# Designing a minibinder for a Salvia splendens t-SNARE protein

The target, a t-SNARE coiled-coil homology domain-containing protein from Salvia splendens (possibly just one domain): MADEPSFHEEFADADNADSDEIADLHQKSSDLEEENRNIIQENMDYLQRINDLTASVDELSSGVADLKNQTDLEGEISRAEFSGLKSQLDGRDENSSCGVRQRESMLVGGTAIATAAAVIC

The starting binder, 84 residues long: RRRRLRRLIDQLIDQLASLKELKALLKELHESNRRRSRSSSSSSSSSKEQKKQQKIISKLFNIAIENIKKLESNMKDFAKELKS

Predicted structure:
Amino acid sequence: MADEPSFHEEFADADNADSDEIADLHQKSSDLEEENRNIIQENMDYLQRINDLTASVDELSSGVADLKNQTDLEGEISRAEFSGLKSQLDGRDENSSCGVRQRESMLVGGTAIATAAAVIC
Amino acid sequence: RRRRLRRLIDQLIDQLASLKELKALLKELHESNRRRSRSSSSSSSSSKEQKKQQKIISKLFNIAIENIKKLESNMKDFAKELKS
Repeated sequence: MADEPSFHEEFADADNADSDEIADLHQKSSDLEEENRNIIQENMDYLQRINDLTASVDELSSGVADLKNQTDLEGEISRAEFSGLKSQLDGRDENSSCGVRQRESMLVGGTAIATAAAVIC
Repeated sequence: RRRRLRRLIDQLIDQLASLKELKALLKELHESNRRRSRSSSSSSSSSKEQKKQQKIISKLFNIAIENIKKLESNMKDFAKELKS
């Protein structure tokens, strides 16, 4: 006599449990793939932000260097004008259009400047 | 006046140095985060660590952006004083 009806019932229950397990694994796999894509996107976003930050810092570094050079040059002019200037000034009236002040317009228009007392916490 | 200008330019230089240090830290944290991603660790413990690291990095970027804005503004003000 056949016992296959009972065997079929057990087989059907086992098939349902396997099907649920496979569906659960597919869902977990899909969730992991989405998390991986999100991580990759976040890393790409941070790399772009680092590149933008680097460009901004480089631009500021050049601006600060220019301001320092101009500040040092202003100090040199003041000393030269005072220490031995009486004889030099007598011969230099027409040289005011040239000399160490020739970059004054670039000094004003080339770089944005901030008072350091207000700048960084 | 000359002493004030000297002090202000030195402060700008210090602010720039601090910003460069913050940038270097952000680059180090990004590289560290990238190495963990390459290990393909996807456990829940690894995911929580990466989310915490990402939050720290995001805060540091916001600080860097604010420091850039402050330094730009202070450089503009210094140029005006240098001209006057």

The site is a long helical stretch of the target, roughly Leu32 to Arg79. The binder lies along it with two helices joined by a serine-rich loop. None of these binders has been made or tested; all structures and binding effects are computed predictions.

Every change is to the binder. Each design is built from and compared with the parent, meaning the best design so far.

## The second helix and its partner's surface

Binder Phe61 rests against target Tyr46, Arg49, Ile50 and Leu53, while binder Lys70 has no steady contact. Should we expect Phe61Ile+Lys70Gln to leave binding intact, or change it?

Change it, for the worse, according to the prediction. The design has no reliable docked position, so there are no new contacts to inspect, and neither change can be singled out. The parent stays.

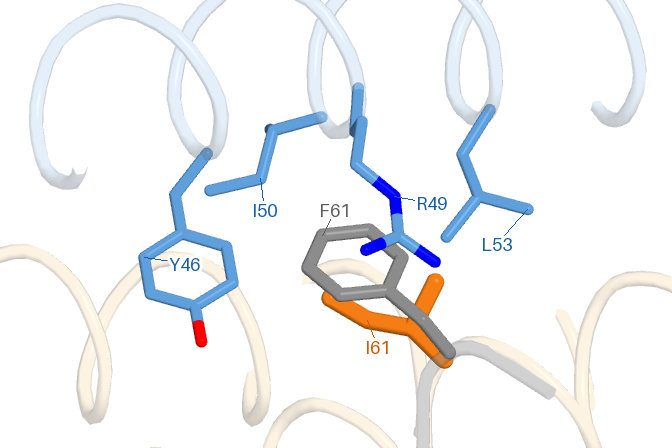
Phe61Ile laid onto the parent's pose near target Tyr46, Arg49, Ile50 and Leu53, with the old side chain gray, the new one orange and target residues blue. Throughout, dashed lines are the polar contacts of just the one model drawn; the text follows the consensus of the predictions, so the two can differ.

Farther along, binder Phe78 leans on target Leu67. Is the interaction likely to be reinforced by Phe78Glu?

No, it is likely to be badly undermined, and the change is dropped. Again the binder cannot be placed with confidence. A charged carboxylate is presumably a poor substitute for an aromatic ring against leucine.

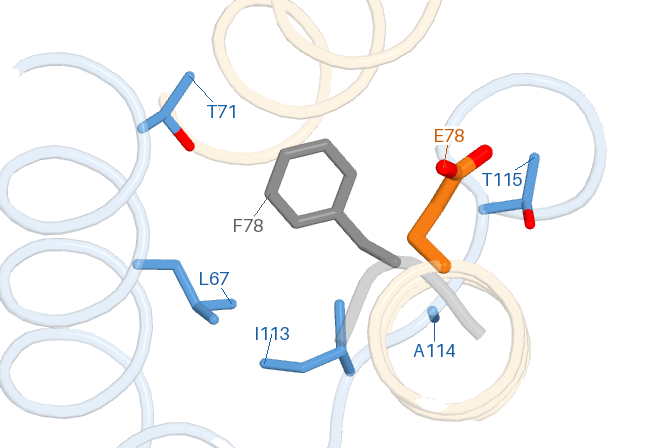
Phe78Glu laid onto the parent's pose, with target Leu67, Thr71 and Ile113 to Thr115.

Binder Gln11, in the first helix, makes no lasting contact with the target. Is Gln11Glu likely to strengthen binding?

No, it is probably neutral, and the parent stays. Glutamate makes no lasting contact either, which may explain why the added charge matters so little.

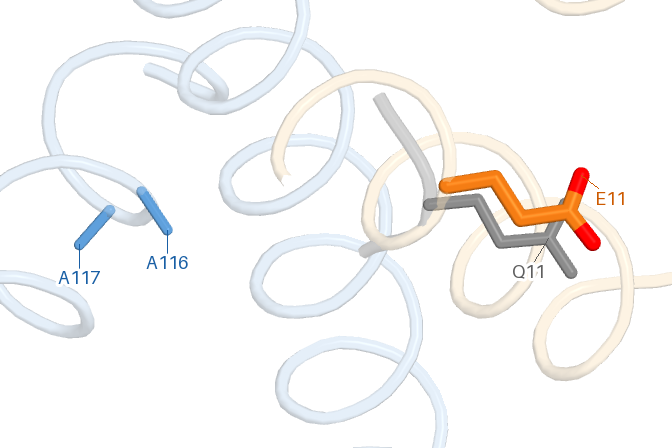
Gln11Glu, with target Ala116 and Ala117.

## Around target Glu42 and Tyr46

Binder Gln54, in the second helix, sits against target Glu42 and Tyr46, with a hydrogen bond to the first and a backbone hydrogen bond to the second. Should we expect Gln54Leu to preserve binding, or alter it?

Alter it, for the better, in the model, and this design becomes the parent. Leucine gives up those bonds and nestles against target Glu42 and Asn43. Nearby, binder Lys51 reaches target Ile39, binder Ser58 bonds to target Tyr46, and binder His30 bonds to the backbone of target Asn43. Even polar residues offer carbon surfaces, and covering them may be worth more than hydrogen bonds that compete with water.

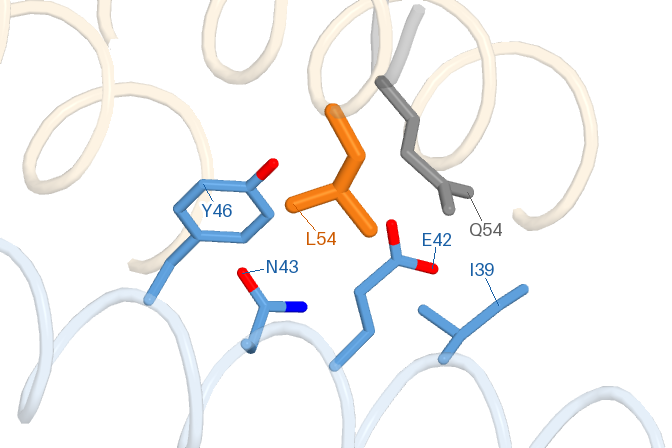
Gln54Leu, with target Ile39, Glu42, Asn43 and Tyr46.

With binder Leu54 now against target Glu42 and Asn43, is the interaction likely to be reinforced by Leu54Asn?

No, it is likely undermined, so leucine stays. Asparagine recovers glutamine's hydrogen bonds to target Glu42 and Tyr46, while binder Ser58 loses its bond to that tyrosine. Both amides fare worse than leucine, suggesting that nonpolar bulk suits this spot.

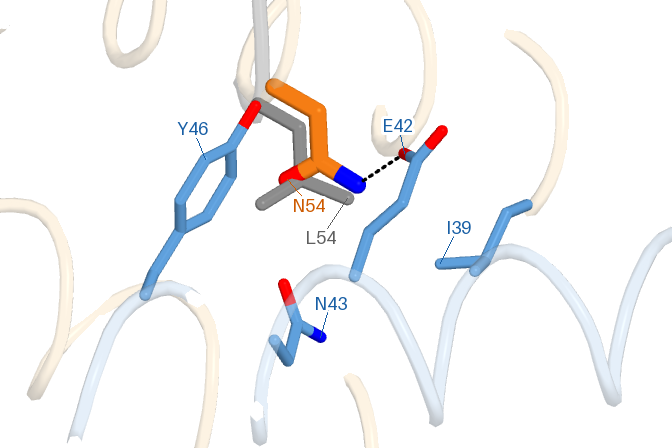
Leu54Asn, with target Ile39, Glu42, Asn43 and Tyr46.

## Along the first helix

Binder Arg6 forms a salt bridge with target Asp72, though it also lies near the like charge of target Lys68. Is Arg6Tyr likely to strengthen binding?

No, it probably weakens it greatly, and it is discarded. Tyrosine only grazes target Glu81, and the binder shifts, with its Ile9, Ile13 and Leu16 leaving target Leu67, Lys68 and Leu60 respectively. The salt bridge may help hold the helices in register.

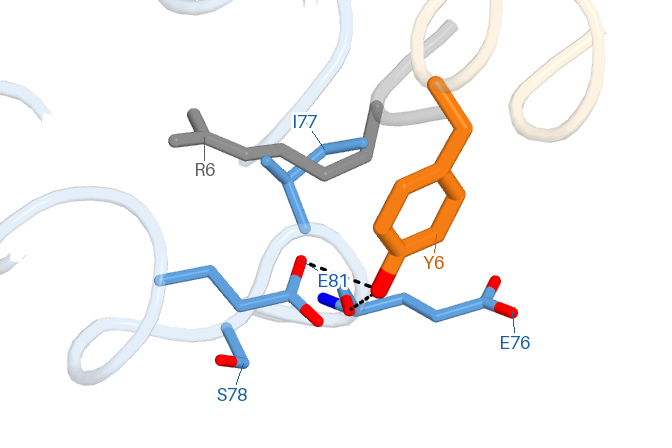
Arg6Tyr, with the parent laid onto the new pose near target Glu76, Ile77, Ser78 and Glu81.

Neither binder Arg34, late in the first helix, nor binder Ser43, in the loop, touches the target consistently. Should we expect Arg34Tyr+Ser43Thr to leave binding intact, or change it?

Change it, for the better, by prediction, and both changes enter the parent. Tyr34 lies against target Asn43 and Met44, while Thr43 still has no steady partner. A ring covering fresh surface is a plausible explanation, although neither change is tried alone.

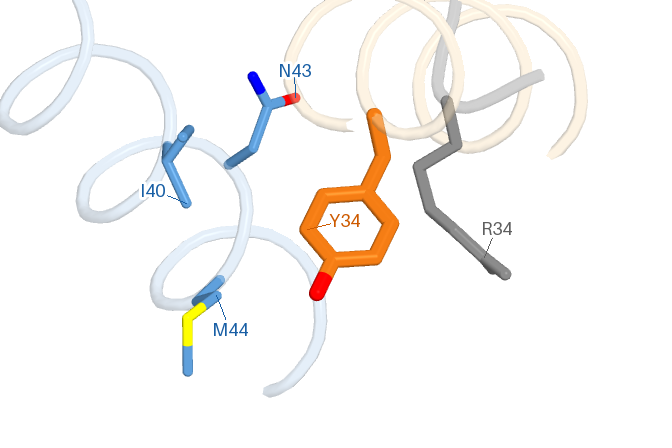
Arg34Tyr, with target Ile40, Asn43 and Met44.

Binder Arg2 brushes target Gly75 and Ser78, and binder Leu19 meets target Val57. Is the interaction likely to be reinforced by Arg2Met+Leu19Phe?

No, it is likely to suffer heavily, and the parent stays. Met2 skims target Thr71 and Gly75, while Phe19 spreads across target Leu53, Val57 and Leu60. Binder Phe61 and Glu72 lose touch with target Ile50 and Leu60 respectively. The ring may crowd its neighbors, but the two changes cannot be separated.

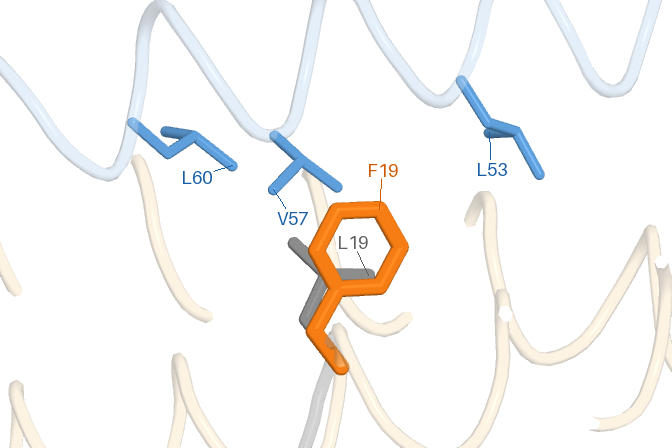
Leu19Phe, with target Leu53, Val57 and Leu60.

Binder Leu12 makes only glancing contact with target Val64 and Leu67. Is Leu12Gln likely to strengthen binding?

No, it probably weakens it sharply, so Leu12 remains. Glutamine has no steady target contact, and binder Phe61 slips off target Ile50. These small differences hardly explain so large a loss. Perhaps leucine helps hold the binder's helices together or shields the hydrophobic seam.

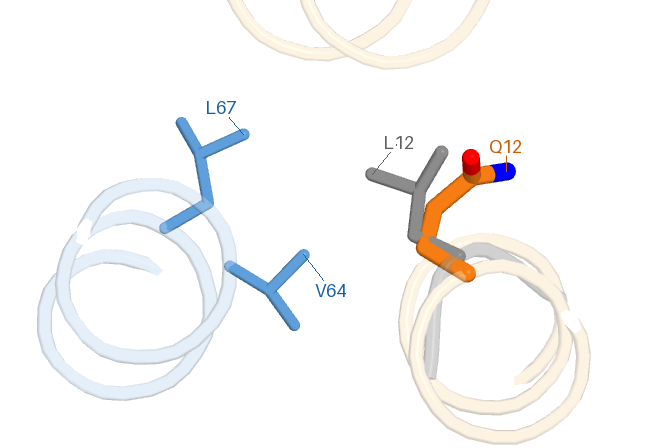
Leu12Gln, with target Val64 and Leu67.

## Contacts near target Asn43 and Leu67

In the current parent, binder Leu54 touches target Ile39, Glu42 and Asn43. Should we expect Leu54Ser to preserve binding, or alter it?

Alter it, for the worse, in the prediction, and leucine stays. Serine keeps no steady contact, and binder His30 loses both its bond to the backbone of target Asn43 and its contact with target Leu47. Serine seems too small and polar to cover this patch.

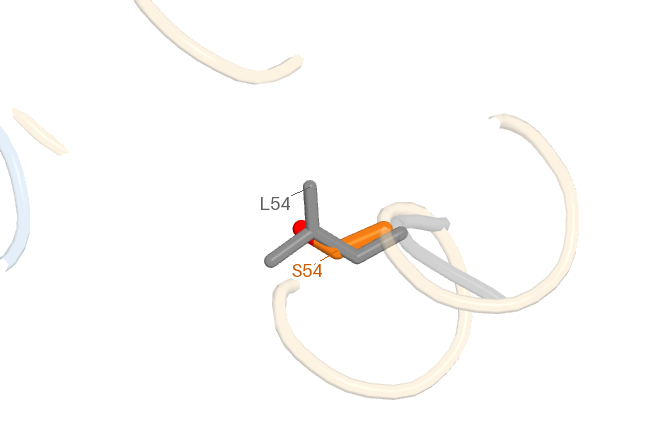
Leu54Ser, with the parent laid onto the new pose and no target residue close enough to draw.

Binder Ile9 sits against target Leu67 and Lys68. Is the interaction likely to be reinforced by Ile9Leu?

No, it is likely left as is, and the parent stays. Leucine keeps target Lys68 and trades Leu67 for Thr71, while binder Ile13 and Phe61 each lose a contact. Either aliphatic shape apparently serves here.

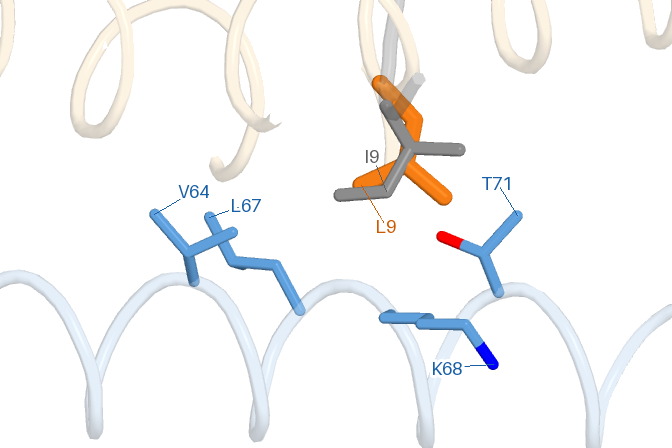
Ile9Leu, with target Val64, Leu67, Lys68 and Thr71.

Binder Asn33 is only just within reach of target Asn43. Is Asn33Gly likely to strengthen binding?

No, it probably weakens it, and the change is set aside. Glycine has no steady target contact. So slight a lost contact is a thin explanation; glycine's flexibility may also destabilize the first helix.

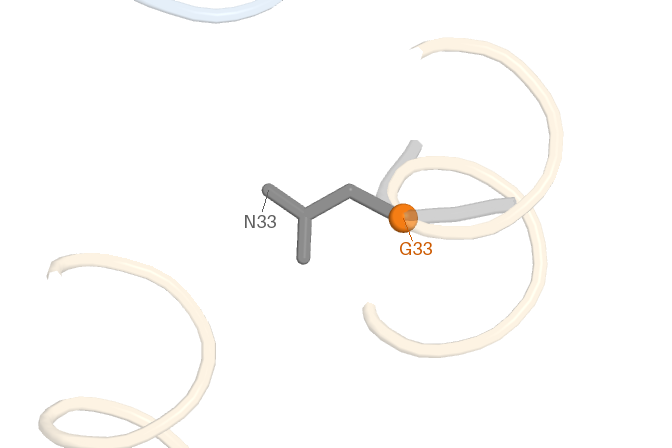
Asn33Gly, with the parent laid onto the new pose and no target residue near enough to show.

## The middle of the target helix

Binder Ile68 touches target Leu53 and Leu60, and binder Glu72 also rests on Leu60. Should we expect Ile68Met+Glu72Arg to leave binding intact, or change it?

Change it, much for the worse, in the model, so neither is kept. Met68 reaches target Leu53, Ser56, Val57 and Leu60, and Arg72 stays on Leu60. But the binder shifts, pulling its Ile9 off target Leu67 and Lys68, and its Ile13 off Lys68. Either change could be responsible, and the wider local contact may come at the expense of the overall fit.

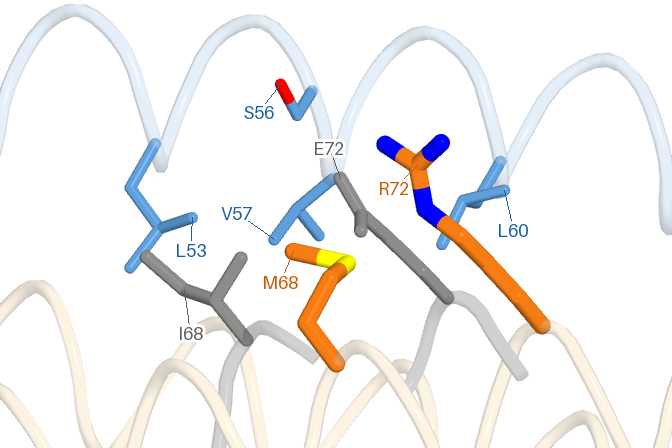
Ile68Met+Glu72Arg, with the parent laid onto the new pose beside target Leu53, Ser56, Val57 and Leu60.

Binder Lys23 lies against target Thr54 and Val57. Binder His30 touches target Asn43, Tyr46, Leu47 and Ile50, and bonds to the backbone of Asn43. Is the interaction likely to be reinforced by Lys23Leu+His30Asn?

Yes, likely reinforced, and this design becomes the parent. Leu23 covers target Leu53, Thr54 and Val57. Asn30 keeps target Ile50 and hydrogen-bonds to both the side chain and backbone of target Asn43. Some packing on target Leu53 and Leu60 is lost elsewhere, while binder Tyr34 gains target Ile40 and binder Arg1 forms a salt bridge with target Glu74. Leucine on a hydrophobic patch and amide paired with amide both make sense, but the credit belongs to the pair.

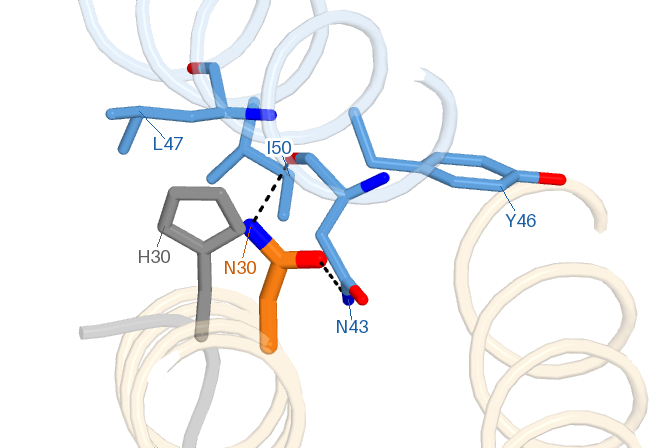
His30Asn, with target Asn43, Tyr46, Leu47 and Ile50.

Binder Lys27 lies across target Ile50. Is Lys27Arg likely to strengthen binding?

No, it is probably neutral, and lysine stays. Arginine keeps that contact and adds hydrogen bonds to target Asn51 and Thr54. However, binder Leu23 leaves target Thr54 and binder Asn30 loses a bond to target Asn43, so gains and losses may cancel.

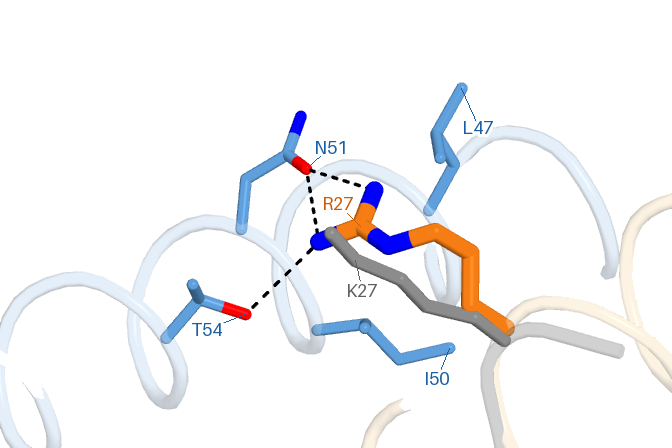
Lys27Arg, with target Leu47, Ile50, Asn51 and Thr54.

## The binder's N-terminus and central contacts

Binder Arg2 now touches target Gly75, near the like charge of target Arg79. Binder Phe61 still meets target Tyr46, Arg49, Ile50 and Leu53. Should we expect Arg2Gln+Phe61Ile to preserve binding, or alter it?

Preserve it, according to the prediction, and the parent stays. Gln2 lightly brushes target Thr71, Glu74, Gly75 and Ser78, while Ile61 keeps Tyr46 and Ile50. The ring therefore seems dispensable here, though relief of charge repulsion could mask a cost. Both the parent and the accompanying change differ from the earlier Phe61Ile design, so that loss remains unassigned.

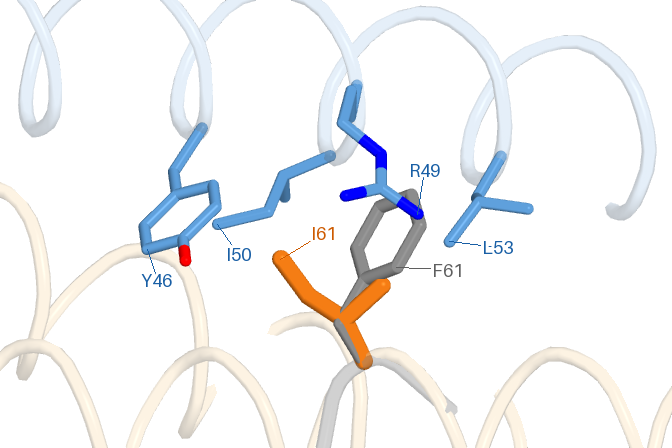
Phe61Ile, with the parent laid onto the new pose near target Tyr46, Arg49, Ile50 and Leu53.

Binder Arg1 has its salt bridge to target Glu74, and binder Leu19 rests on target Val57. Is the interaction likely to be reinforced by Arg1Leu+Leu19Phe?

No, it is likely to be severely undermined, and both changes are dropped. Leu1 finds no steady partner, Phe19 touches target Leu53 and Val57, and binder Asn30 loses hydrogen bonds to target Asn43. Both designs carrying Phe19 fare much worse, which casts suspicion on its bulk, but each also removes an N-terminal arginine.

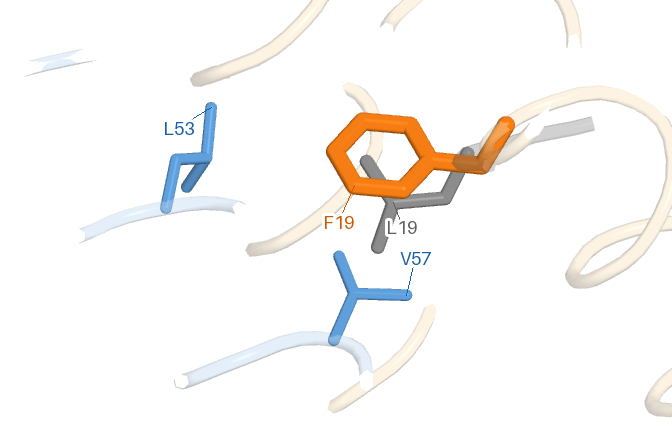
Leu19Phe, with target Leu53 and Val57.

## Around the loop

Binder Arg38, at the end of the first helix, leans on target Ile40. Is Arg38Glu likely to strengthen binding?

No, it is probably neutral, and the parent stays. Glutamate has no steady contact, and some hydrogen bonding to target Asn43 passes from binder Asn30 to binder Asn33. The arginine's contact appears to be peripheral.

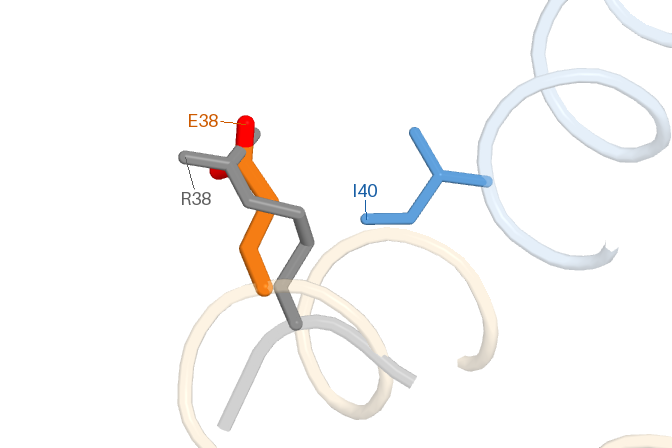
Arg38Glu, with target Ile40.

In the loop, binder Ser42 touches target Leu32. Should we expect Ser42Ala to leave binding intact, or change it?

Leave it intact, in the model, so the change is not adopted. Alanine keeps target Leu32 and adds Asn36. The serine hydroxyl seems to contribute little.

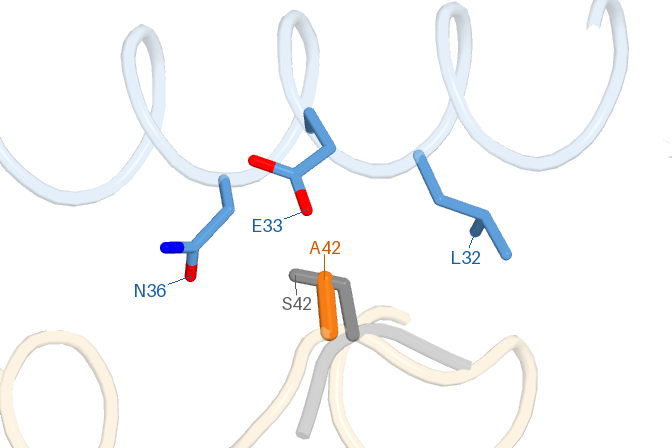
Ser42Ala, with target Leu32, Glu33 and Asn36.

## The resulting design

The best design carries Lys23Leu+His30Asn+Arg34Tyr+Ser43Thr+Gln54Leu. It is predicted to bind far better than the starting binder, with a confidently modelled interface.

Its sequence: RRRRLRRLIDQLIDQLASLKELLALLKELNESNYRRSRSSSSTSSSSKEQKKQLKIISKLFNIAIENIKKLESNMKDFAKELKS

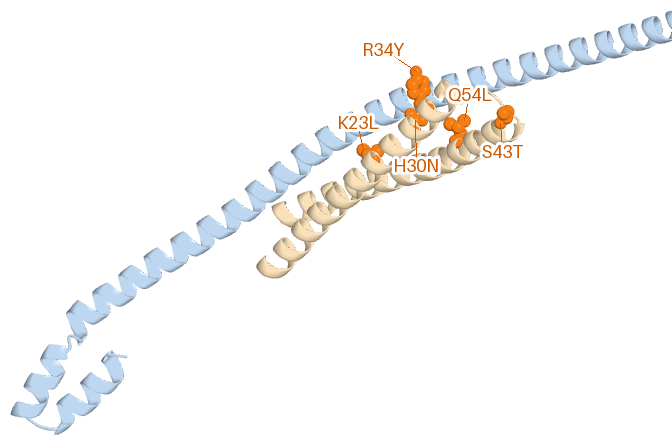
The whole final complex, with the target pale blue, the binder pale orange and side chains that differ from the start as orange spheres.

## What this target wants from a binder

The predictions favor continuous hydrophobic cover along target Ile50, Leu53, Val57, Leu60, Val64 and Leu67. Binder positions 9, 16, 19, 23, 61, 68, 71, 75 and 78 supply much of it, though not all are varied. Aliphatic side chains suit most of this seam, with isoleucine or leucine acceptable at 9 and phenylalanine preferred over glutamate at 78. Leu12 is worth keeping despite its light contact.

Around target Ile39 to Tyr46, the predictions favor leucine at binder position 54 over glutamine, asparagine or serine. Binder Tyr34 over target Ile40 and Met44, and binder Asn30 bonded to target Asn43, also fit well, although each arrives with a second change, as does Leu23. At the other end, the predictions favor keeping binder Arg6 opposite target Asp72. Binder positions 11, 27, 38 and 42 tolerate the substitutions tried.

The modelled results argue against polar replacements at binder positions 12, 54 and 78, and against glycine at 33. They also counsel caution with phenylalanine at 19 and with Ile68Met+Glu72Arg, since extra local contacts can come with a poorer predicted fit along the whole helix.